User: The target is a cupin domain protein from Comamonadaceae: MKSHANFNDFSTQAMDDGFDEIIKKEWAPNLVIEKHTHPFDARVQVATGQVKLTLATGAQTFEAGQGFFIPRGTEHAEQYGPNGATFWVARKS

The starting binder is this nanobody: DVQLVESGGGLVQAGGSLRLSCAASGFTFSKYTMYWGRQAPGKGREWVSGISSRGDRAAYASSVKGRFTISRDNAKNTLYLQMNNLKPEDTALYYCARYESSDTSSKNYWGQGTQVTVSS

A model of the two together, with the target as the first chain:
């Protein structure tokens, strides 16, 4: 997953790659989001903070500068760190 | 000497529409991905919408998707933003920008902006 230096670079590259919706999201400290799915593909870069992402295949913690991709229909859960997180998100429906 | 000049801003009532234009010169416009950003008073810059160099792909911030349409005319070196169903929260200085893939934001090429003010 490529790391982008700023939101404009993330957003424009996502647009070039066929994503059509761009969002900044903020997550509360220590928030737990239980297993769920989305009907869209999501490309994410962590801008600040950290999240533990749990998939059927295992769990991984992502920190600022790192990113991940969640295909539509993929079950996943999230646990946010003690300082929360800010994400840059691109969606493709 | 890259130049980007925005126009078409103004005062409009909520629910109204405006069309912004951005005249580009000093570079080969058709080679570059372009975007619109905005800055509301007391807030940071917000990416609004981008469009590929050929104009065949576009993306929008969630706050404007479905209301705003980006387009370009490469023969006229002009970028456009059609803004419909305007809301007071759309009040901002709107600027067009040439996309630069860089580790720093210091080389971003922006115009001076055009003010959009949406009254309730």
């Amino acid at each position: 997953m490529k790391s982008h230096a700023n939101f404009n670079d993330f957003s424009t590259q996502a647009m070039d790659d066929g994503f059509d919706e761009i969002i900044k999201k903020e997550w509360a400290p220590n928030l737990v989001i239980e297993k769920h799915t989305h009907p869209f593909d999501a490309r994410v870069q962590v801008a600040t903070g950290q999240v533990k992402l749990t998939l059927a295949t295992g769990a991984q913690t992502f920190e600022a500068g790192q990113g991940f991709f969640i295909p539509r229909g993929t079950e996943h859960a999230e646990q946010y760190g003690p300082n929360g997180a800010t994400f840059w998100v691109a969606r493709k429906s | 000497d890259v130049q980007l000049v925005e126009s078409g801003g103004g005062l409009v009532q909520a629910g109204g529409s405006l069309r912004l234009s951005c005249a580009a010169s000093g570079f080969t416009f058709s080679k570059y991905t372009m975007y619109w950003g905005r800055q509301a008073p007391g807030k940071g810059r917000e990416w609004v919408s981008g469009i590929s160099s050929r104009g065949d792909r576009a993306a929008y911030a969630s706050s404007v998707k479905g209301r705003f349409t980006i387009s370009r005319d490469n023969a006229k070196n002009t970028l456009y933003l059609q803004m419909n169903n305007l809301k007071p929260e759309d009040t901002a200085l709107y600027y067009c920008a040439r996309y630069e893939s860089s580790d720093t934001s210091s080389k971003n090429y922006w115009g001076q902006g055009t003010q959009v003010t949406v009254s309730s």

Advisor: All structures and mutation effects here are inferred from computed predictions of the interface, not measured.

User: What does p.Ser52Tyr/p.Arg57Phe do to the nanobody?

Advisor: Ser52 and Arg57, in CDR2, graze target Met15 and Asp16, and Arg57 also brushes target Gly18. The variant ranks far below the starting design, our baseline. It has no reliable pose, perhaps because two aromatic rings crowd this patch.

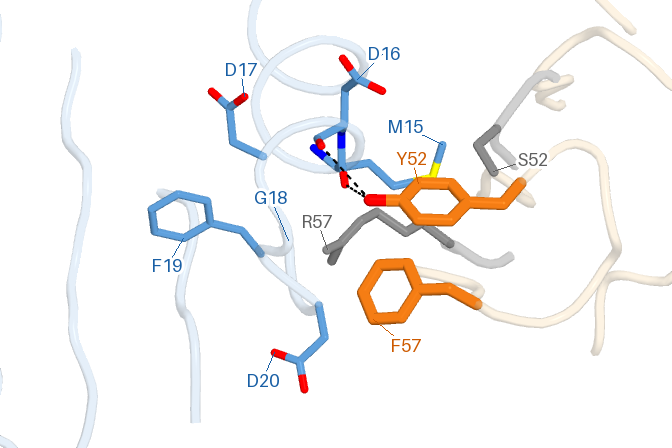
Mutations p.Ser52Tyr/p.Arg57Phe are shown with old side chains gray, new ones orange and target residues Met15 through Asp20 blue. These views use one predicted model apiece and draw its polar contacts as dashes; the text goes by what most predictions agree on, which may be fewer bonds.

User: What about p.Gly50His/p.Ser52Thr/p.Tyr99Asn?

Advisor: Gly50 and Ser52 skim target Met15, while Tyr99 in CDR3 hydrogen-bonds to target Asp9 and rests against it and target Thr12. This ranks far lower. No dependable pose emerges, and the mutations' effects cannot be separated.

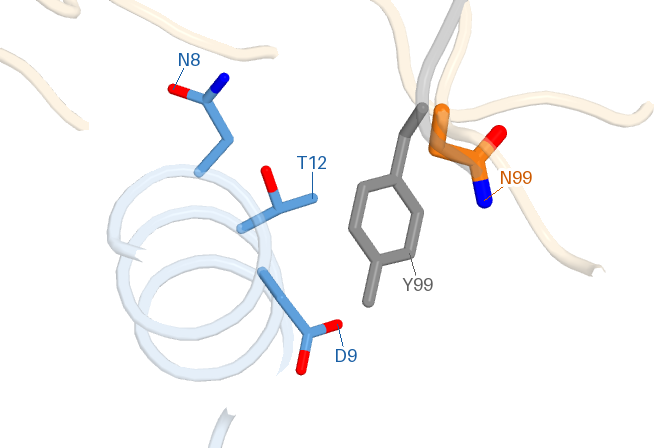
Mutation p.Tyr99Asn is overlaid on the baseline pose beside target Asn8, Asp9 and Thr12.

User: And p.Tyr99Ile/p.Ser101Lys?

Advisor: Tyr99 holds target Asp9 and Thr12, and Ser101 just reaches that aspartate. The pair ranks lower. Ile99 lies against target Asn8 instead, and Lys101 finds no lasting partner. Losing the tyrosine's ring and hydrogen bond is a plausible cause.

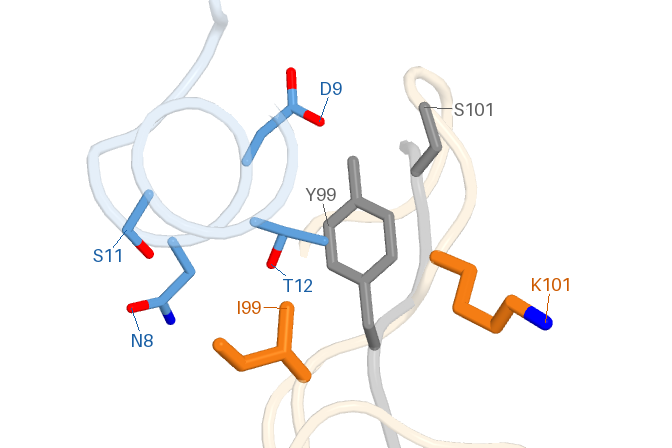
Mutations p.Tyr99Ile/p.Ser101Lys appear with target Asn8, Asp9 and Thr12.

User: How does p.Asn108Asp fare?

Advisor: Asn108, in CDR3, has no stable contact with the target. The variant ranks higher and becomes the baseline. Asp108 has no stable contact either, but binder Asp103 gains a salt bridge to target Lys2, so the benefit may come indirectly, through the loop's positioning.

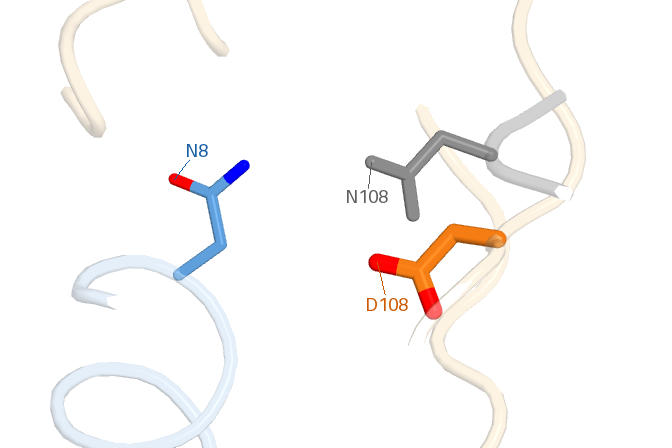
Mutation p.Asn108Asp is drawn with target Asn8.

User: What happens with p.Thr33Tyr/p.Tyr99Asn/p.Ser106Thr?

Advisor: Thr33 in CDR1 grazes target Thr12, Met15 and Asp16, Tyr99 engages target Asp9 and Thr12, and Ser106 in CDR3 has no regular partner. The ranking falls sharply. The pose shifts, bringing Tyr33 against target Phe7, Ser11 and Met15, Asn99 against target Phe7 and Lys24, and Thr106 against target Thr86. Removing Tyr99 may release an anchor.

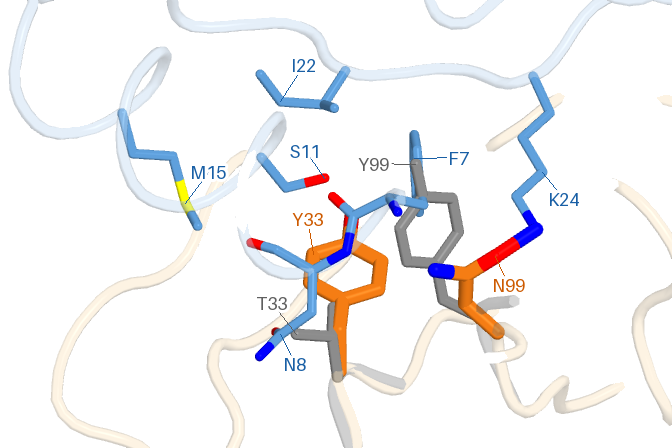
Mutations p.Thr33Tyr/p.Tyr99Asn appear near target Phe7, Ser11, Met15 and Lys24, with the old binder overlaid on the new pose.

User: And p.Arg57Thr/p.Ala58Leu?

Advisor: Arg57 leans on target Asp16 and hydrogen-bonds to its backbone, while Ala58 skims target Met15, Phe19 and Asp20. This variant ranks much lower. Thr57 settles against target Met15, and Leu58 stays peripheral, which suggests that the arginine's lost reach and charge matter.

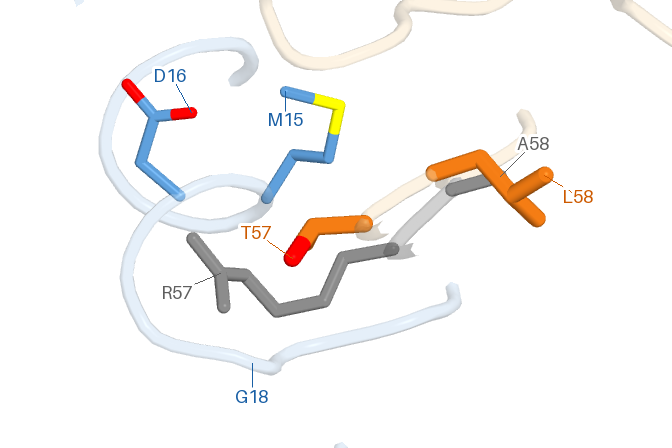
Mutations p.Arg57Thr/p.Ala58Leu are shown with target Met15, Asp16 and Gly18.

User: What about p.Thr33Val/p.Arg57Asp/p.Ser106Gln?

Advisor: Thr33 lightly meets the target helix, Arg57 holds target Asp16, and Ser106 lacks a steady contact. The combination lands far lower. Val33 meets target Thr12, Gln106 stays unengaged, and Asp57 puts a negative charge near target Asp16, probably causing repulsion. Framework Ser62 and Lys65 also lose their hydrogen bond and salt bridge to target Glu21.

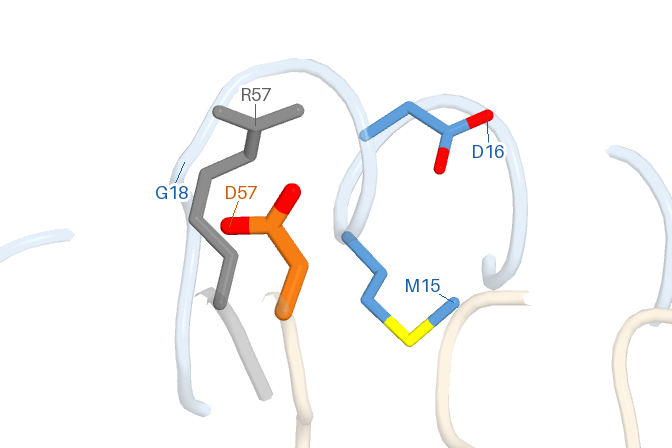
Mutation p.Arg57Asp appears beside target Met15, Asp16 and Gly18.

User: What does p.Ala58Arg do?

Advisor: Ala58 only brushes target Met15, Phe19 and Asp20. The ranking is essentially unchanged. Arg58 makes the same faint contacts, so its charge apparently goes unused.

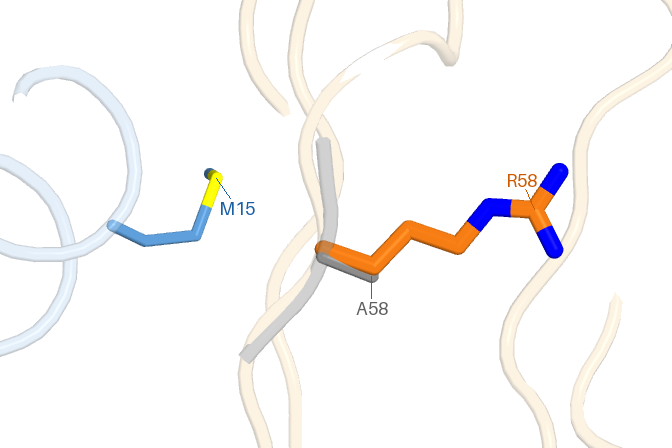
Mutation p.Ala58Arg is drawn with target Met15.

User: And p.Tyr99Asn alone?

Advisor: Tyr99 hydrogen-bonds to target Asp9 and covers it and target Thr12. The variant ranks far lower, with no reliable pose. This mutation is therefore damaging by itself, probably because asparagine supplies neither the tyrosine's reach nor its broad packing surface.

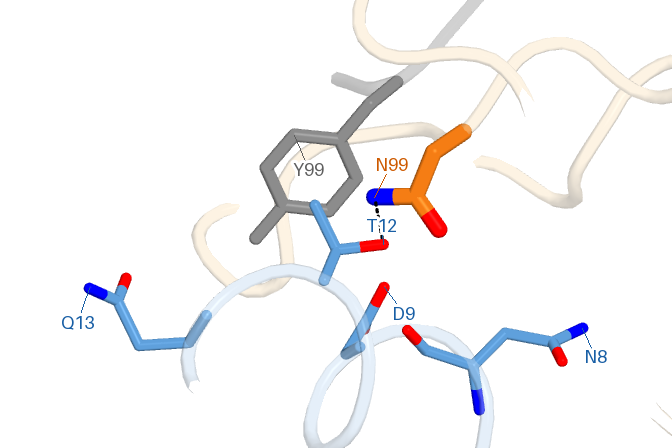
Mutation p.Tyr99Asn is shown with target Asn8, Asp9, Thr12 and Gln13.

User: How does p.Thr33Tyr/p.Ile51Phe fare?

Advisor: Thr33 grazes target Thr12, Met15 and Asp16, and Ile51 in CDR2 just reaches that methionine. Together they rank lower. Tyr33 presses on target Thr12 and Met15 and hydrogen-bonds to target Asp16, while Phe51 remains marginal. Losses elsewhere may outweigh the gains: framework Trp47 loses its hydrogen bond to target Thr12, and binder Asp103 its bridge to target Lys2.

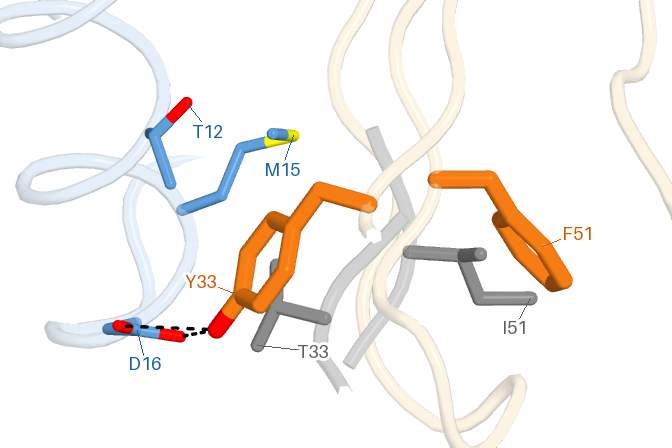
Mutations p.Thr33Tyr/p.Ile51Phe appear with target Thr12, Met15 and Asp16.

User: What about p.Arg57Glu?

Advisor: Arg57 lies against target Asp16, bonding to its backbone. This single change ranks far lower. Glu57 rests on target Met15 instead. Like threonine and aspartate here, it loses the backbone bond and the positive charge, both of which likely suit this acidic patch.

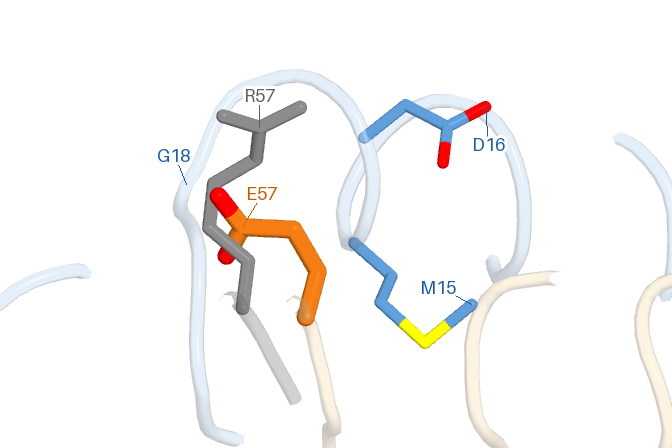
Mutation p.Arg57Glu is drawn beside target Met15, Asp16 and Gly18.

User: And p.Thr33Ala?

Advisor: Thr33 sits at the edge of target Thr12, Met15 and Asp16. Alanine ranks lower. It still skims the first two but no longer reaches the aspartate, hinting that even a faint polar contact there is useful.

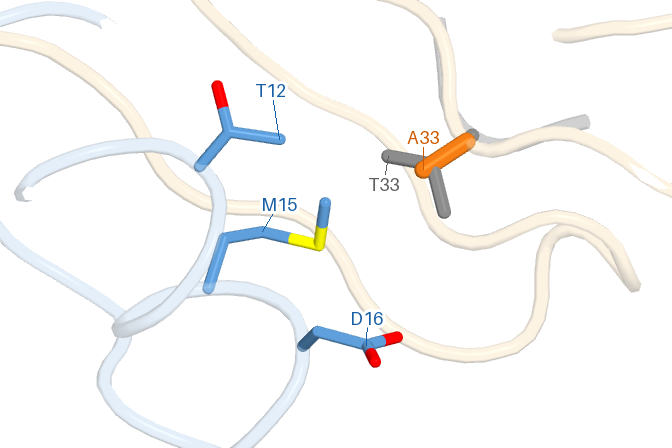
Mutation p.Thr33Ala is shown with target Thr12, Met15 and Asp16.

User: What does p.Ser106Asp do?

Advisor: Ser106 has no consistent target partner. The variant ranks about level with the baseline. Asp106 merely brushes target Asn6, seemingly too little to matter.

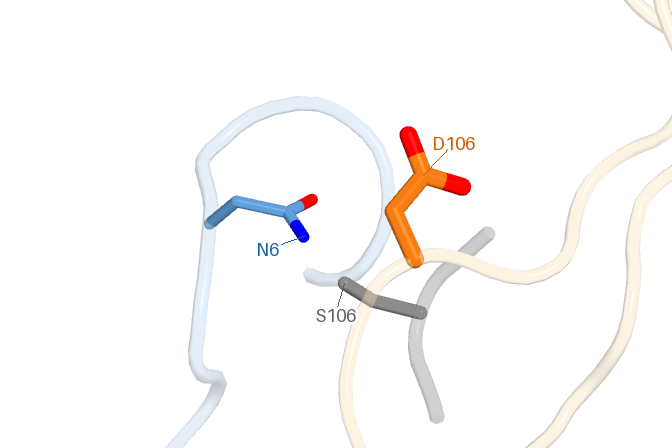
Mutation p.Ser106Asp appears with target Asn6.

User: What happens with p.Thr33Arg/p.Ile51Trp/p.Ser101Tyr?

Advisor: Thr33 and Ile51 lightly touch the target helix around Met15, and Ser101 has no steady contact. The result ranks far lower. Three larger side chains may crowd the site or distort the loops, but without a trustworthy pose, contacts cannot explain it.

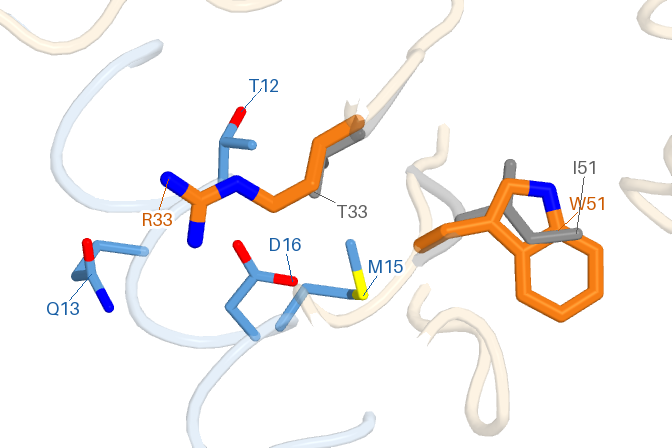
Mutations p.Thr33Arg/p.Ile51Trp are overlaid on the baseline pose near target Thr12, Gln13, Met15 and Asp16.

User: And p.Ala58Ile/p.Ser106Thr?

Advisor: Ala58 skims target Met15, Phe19 and Asp20, while Ser106 is unengaged. This pair ranks higher and joins Asp108 in the baseline. Neither residue adds a contact. Binder Tyr35 regains a hydrogen bond to target Asn8, but it does so in several lower-ranking variants too, so the contacts leave the gain unexplained.

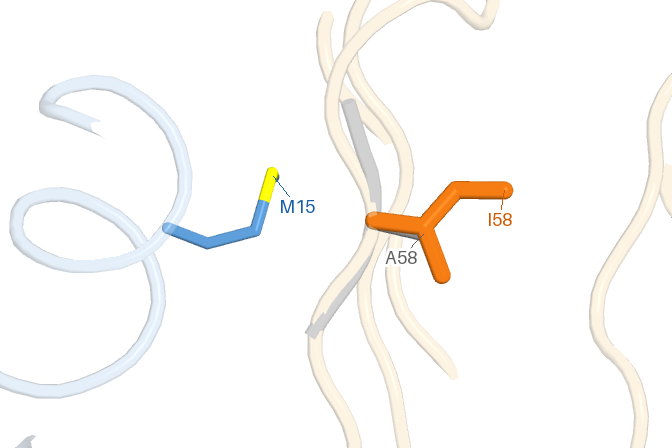
Mutation p.Ala58Ile is drawn with target Met15.

User: How does p.Thr33Arg/p.Ala59Leu/p.Ser105Gly fare?

Advisor: In this baseline, Thr33 hydrogen-bonds to target Asp16, Ala59 in CDR2 rests on target Met15 and Asp20, and Ser105 in CDR3 has no lasting contact. The variant ranks higher, and all three mutations carry forward.

Arg33 lies along target Thr12 and Met15 and forms a salt bridge with target Asp16. Leu59 keeps alanine's contacts and extends to target Ser11, Glu21 and Ile22, while Gly105 stays unengaged. Charge pairing and fuller hydrophobic packing probably outweigh the contacts that binder Tyr35 and Trp47 give up, though no single mutation can take the credit.

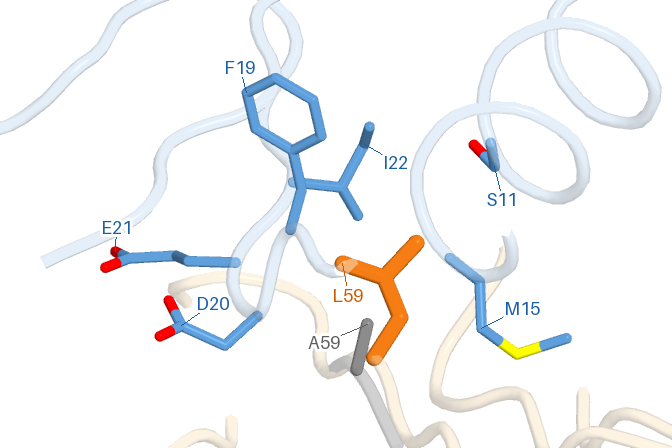
Mutation p.Ala59Leu appears among target Ser11, Met15, Asp20, Glu21 and Ile22.

User: What about p.Ile51Leu/p.Ser52Arg/p.Leu59Asp?

Advisor: Ile51 and Ser52 graze target Met15, while Leu59 spans the target's helix and strand, including Met15 and Ile22. This ranks far lower and yields no dependable pose. Placing aspartate against those nonpolar residues, beside target Asp20 and Glu21, is a likely problem, though the other mutations may contribute.

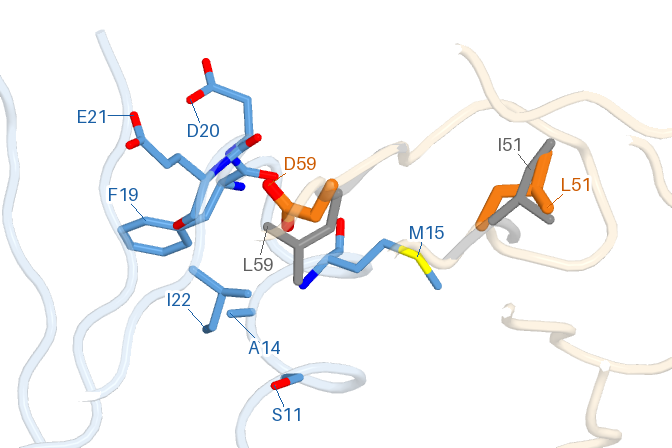
Mutations p.Ile51Leu/p.Leu59Asp are overlaid on the baseline pose near target Met15, Asp20, Glu21 and Ile22.

User: Which design is best overall?

Advisor: The one carrying p.Thr33Arg/p.Ala58Ile/p.Ala59Leu/p.Ser105Gly/p.Ser106Thr/p.Asn108Asp ranks far higher than the start and has a confidently predicted interface.

Its sequence is: DVQLVESGGGLVQAGGSLRLSCAASGFTFSKYRMYWGRQAPGKGREWVSGISSRGDRILYASSVKGRFTISRDNAKNTLYLQMNNLKPEDTALYYCARYESSDTGTKDYWGQGTQVTVSS

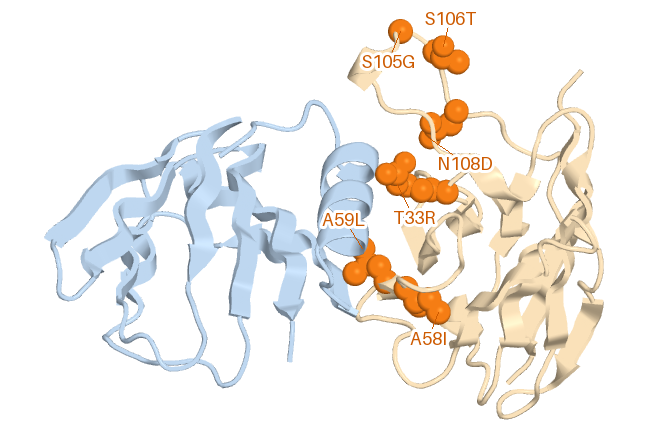
The whole final complex shows the target in pale blue and the binder in pale orange, with side chains that differ from the start as orange spheres.

User: What does this target want from a binder?

Advisor: The predictions favor a binder that holds both an acidic helix and the adjacent strand. On the helix, they favor Tyr99 for packing and hydrogen bonding at target Asp9, and long, positive side chains at binder positions 33 and 57. In the best design, Arg33 pairs with target Asp16, while Arg57 lies against target Met15 and Gly18.

Between helix and strand, hydrophobic Trp47 and Leu59 of the binder cover target Phe7, Ser11, Met15 and Ile22. Along the strand, binder Tyr60 and Ser62 make backbone hydrogen bonds, and binder Lys65 bridges to target Asp20 and Glu21. These framework residues are never varied, so their value is inferred from contacts alone. Polar links complete the interface: binder Tyr35 and Asp108 to target Asn8, binder Ser102 to target Asp9, and binder Asp103 to target Lys2.

Binder positions 58 and 106 tolerate some variety. The predictions disfavor replacing Tyr99, putting an acid at 57 or shrinking 33 to alanine. On the weaker evidence of combined mutations, they also disfavor an acid at 59 and bulkier side chains at 51 and 52.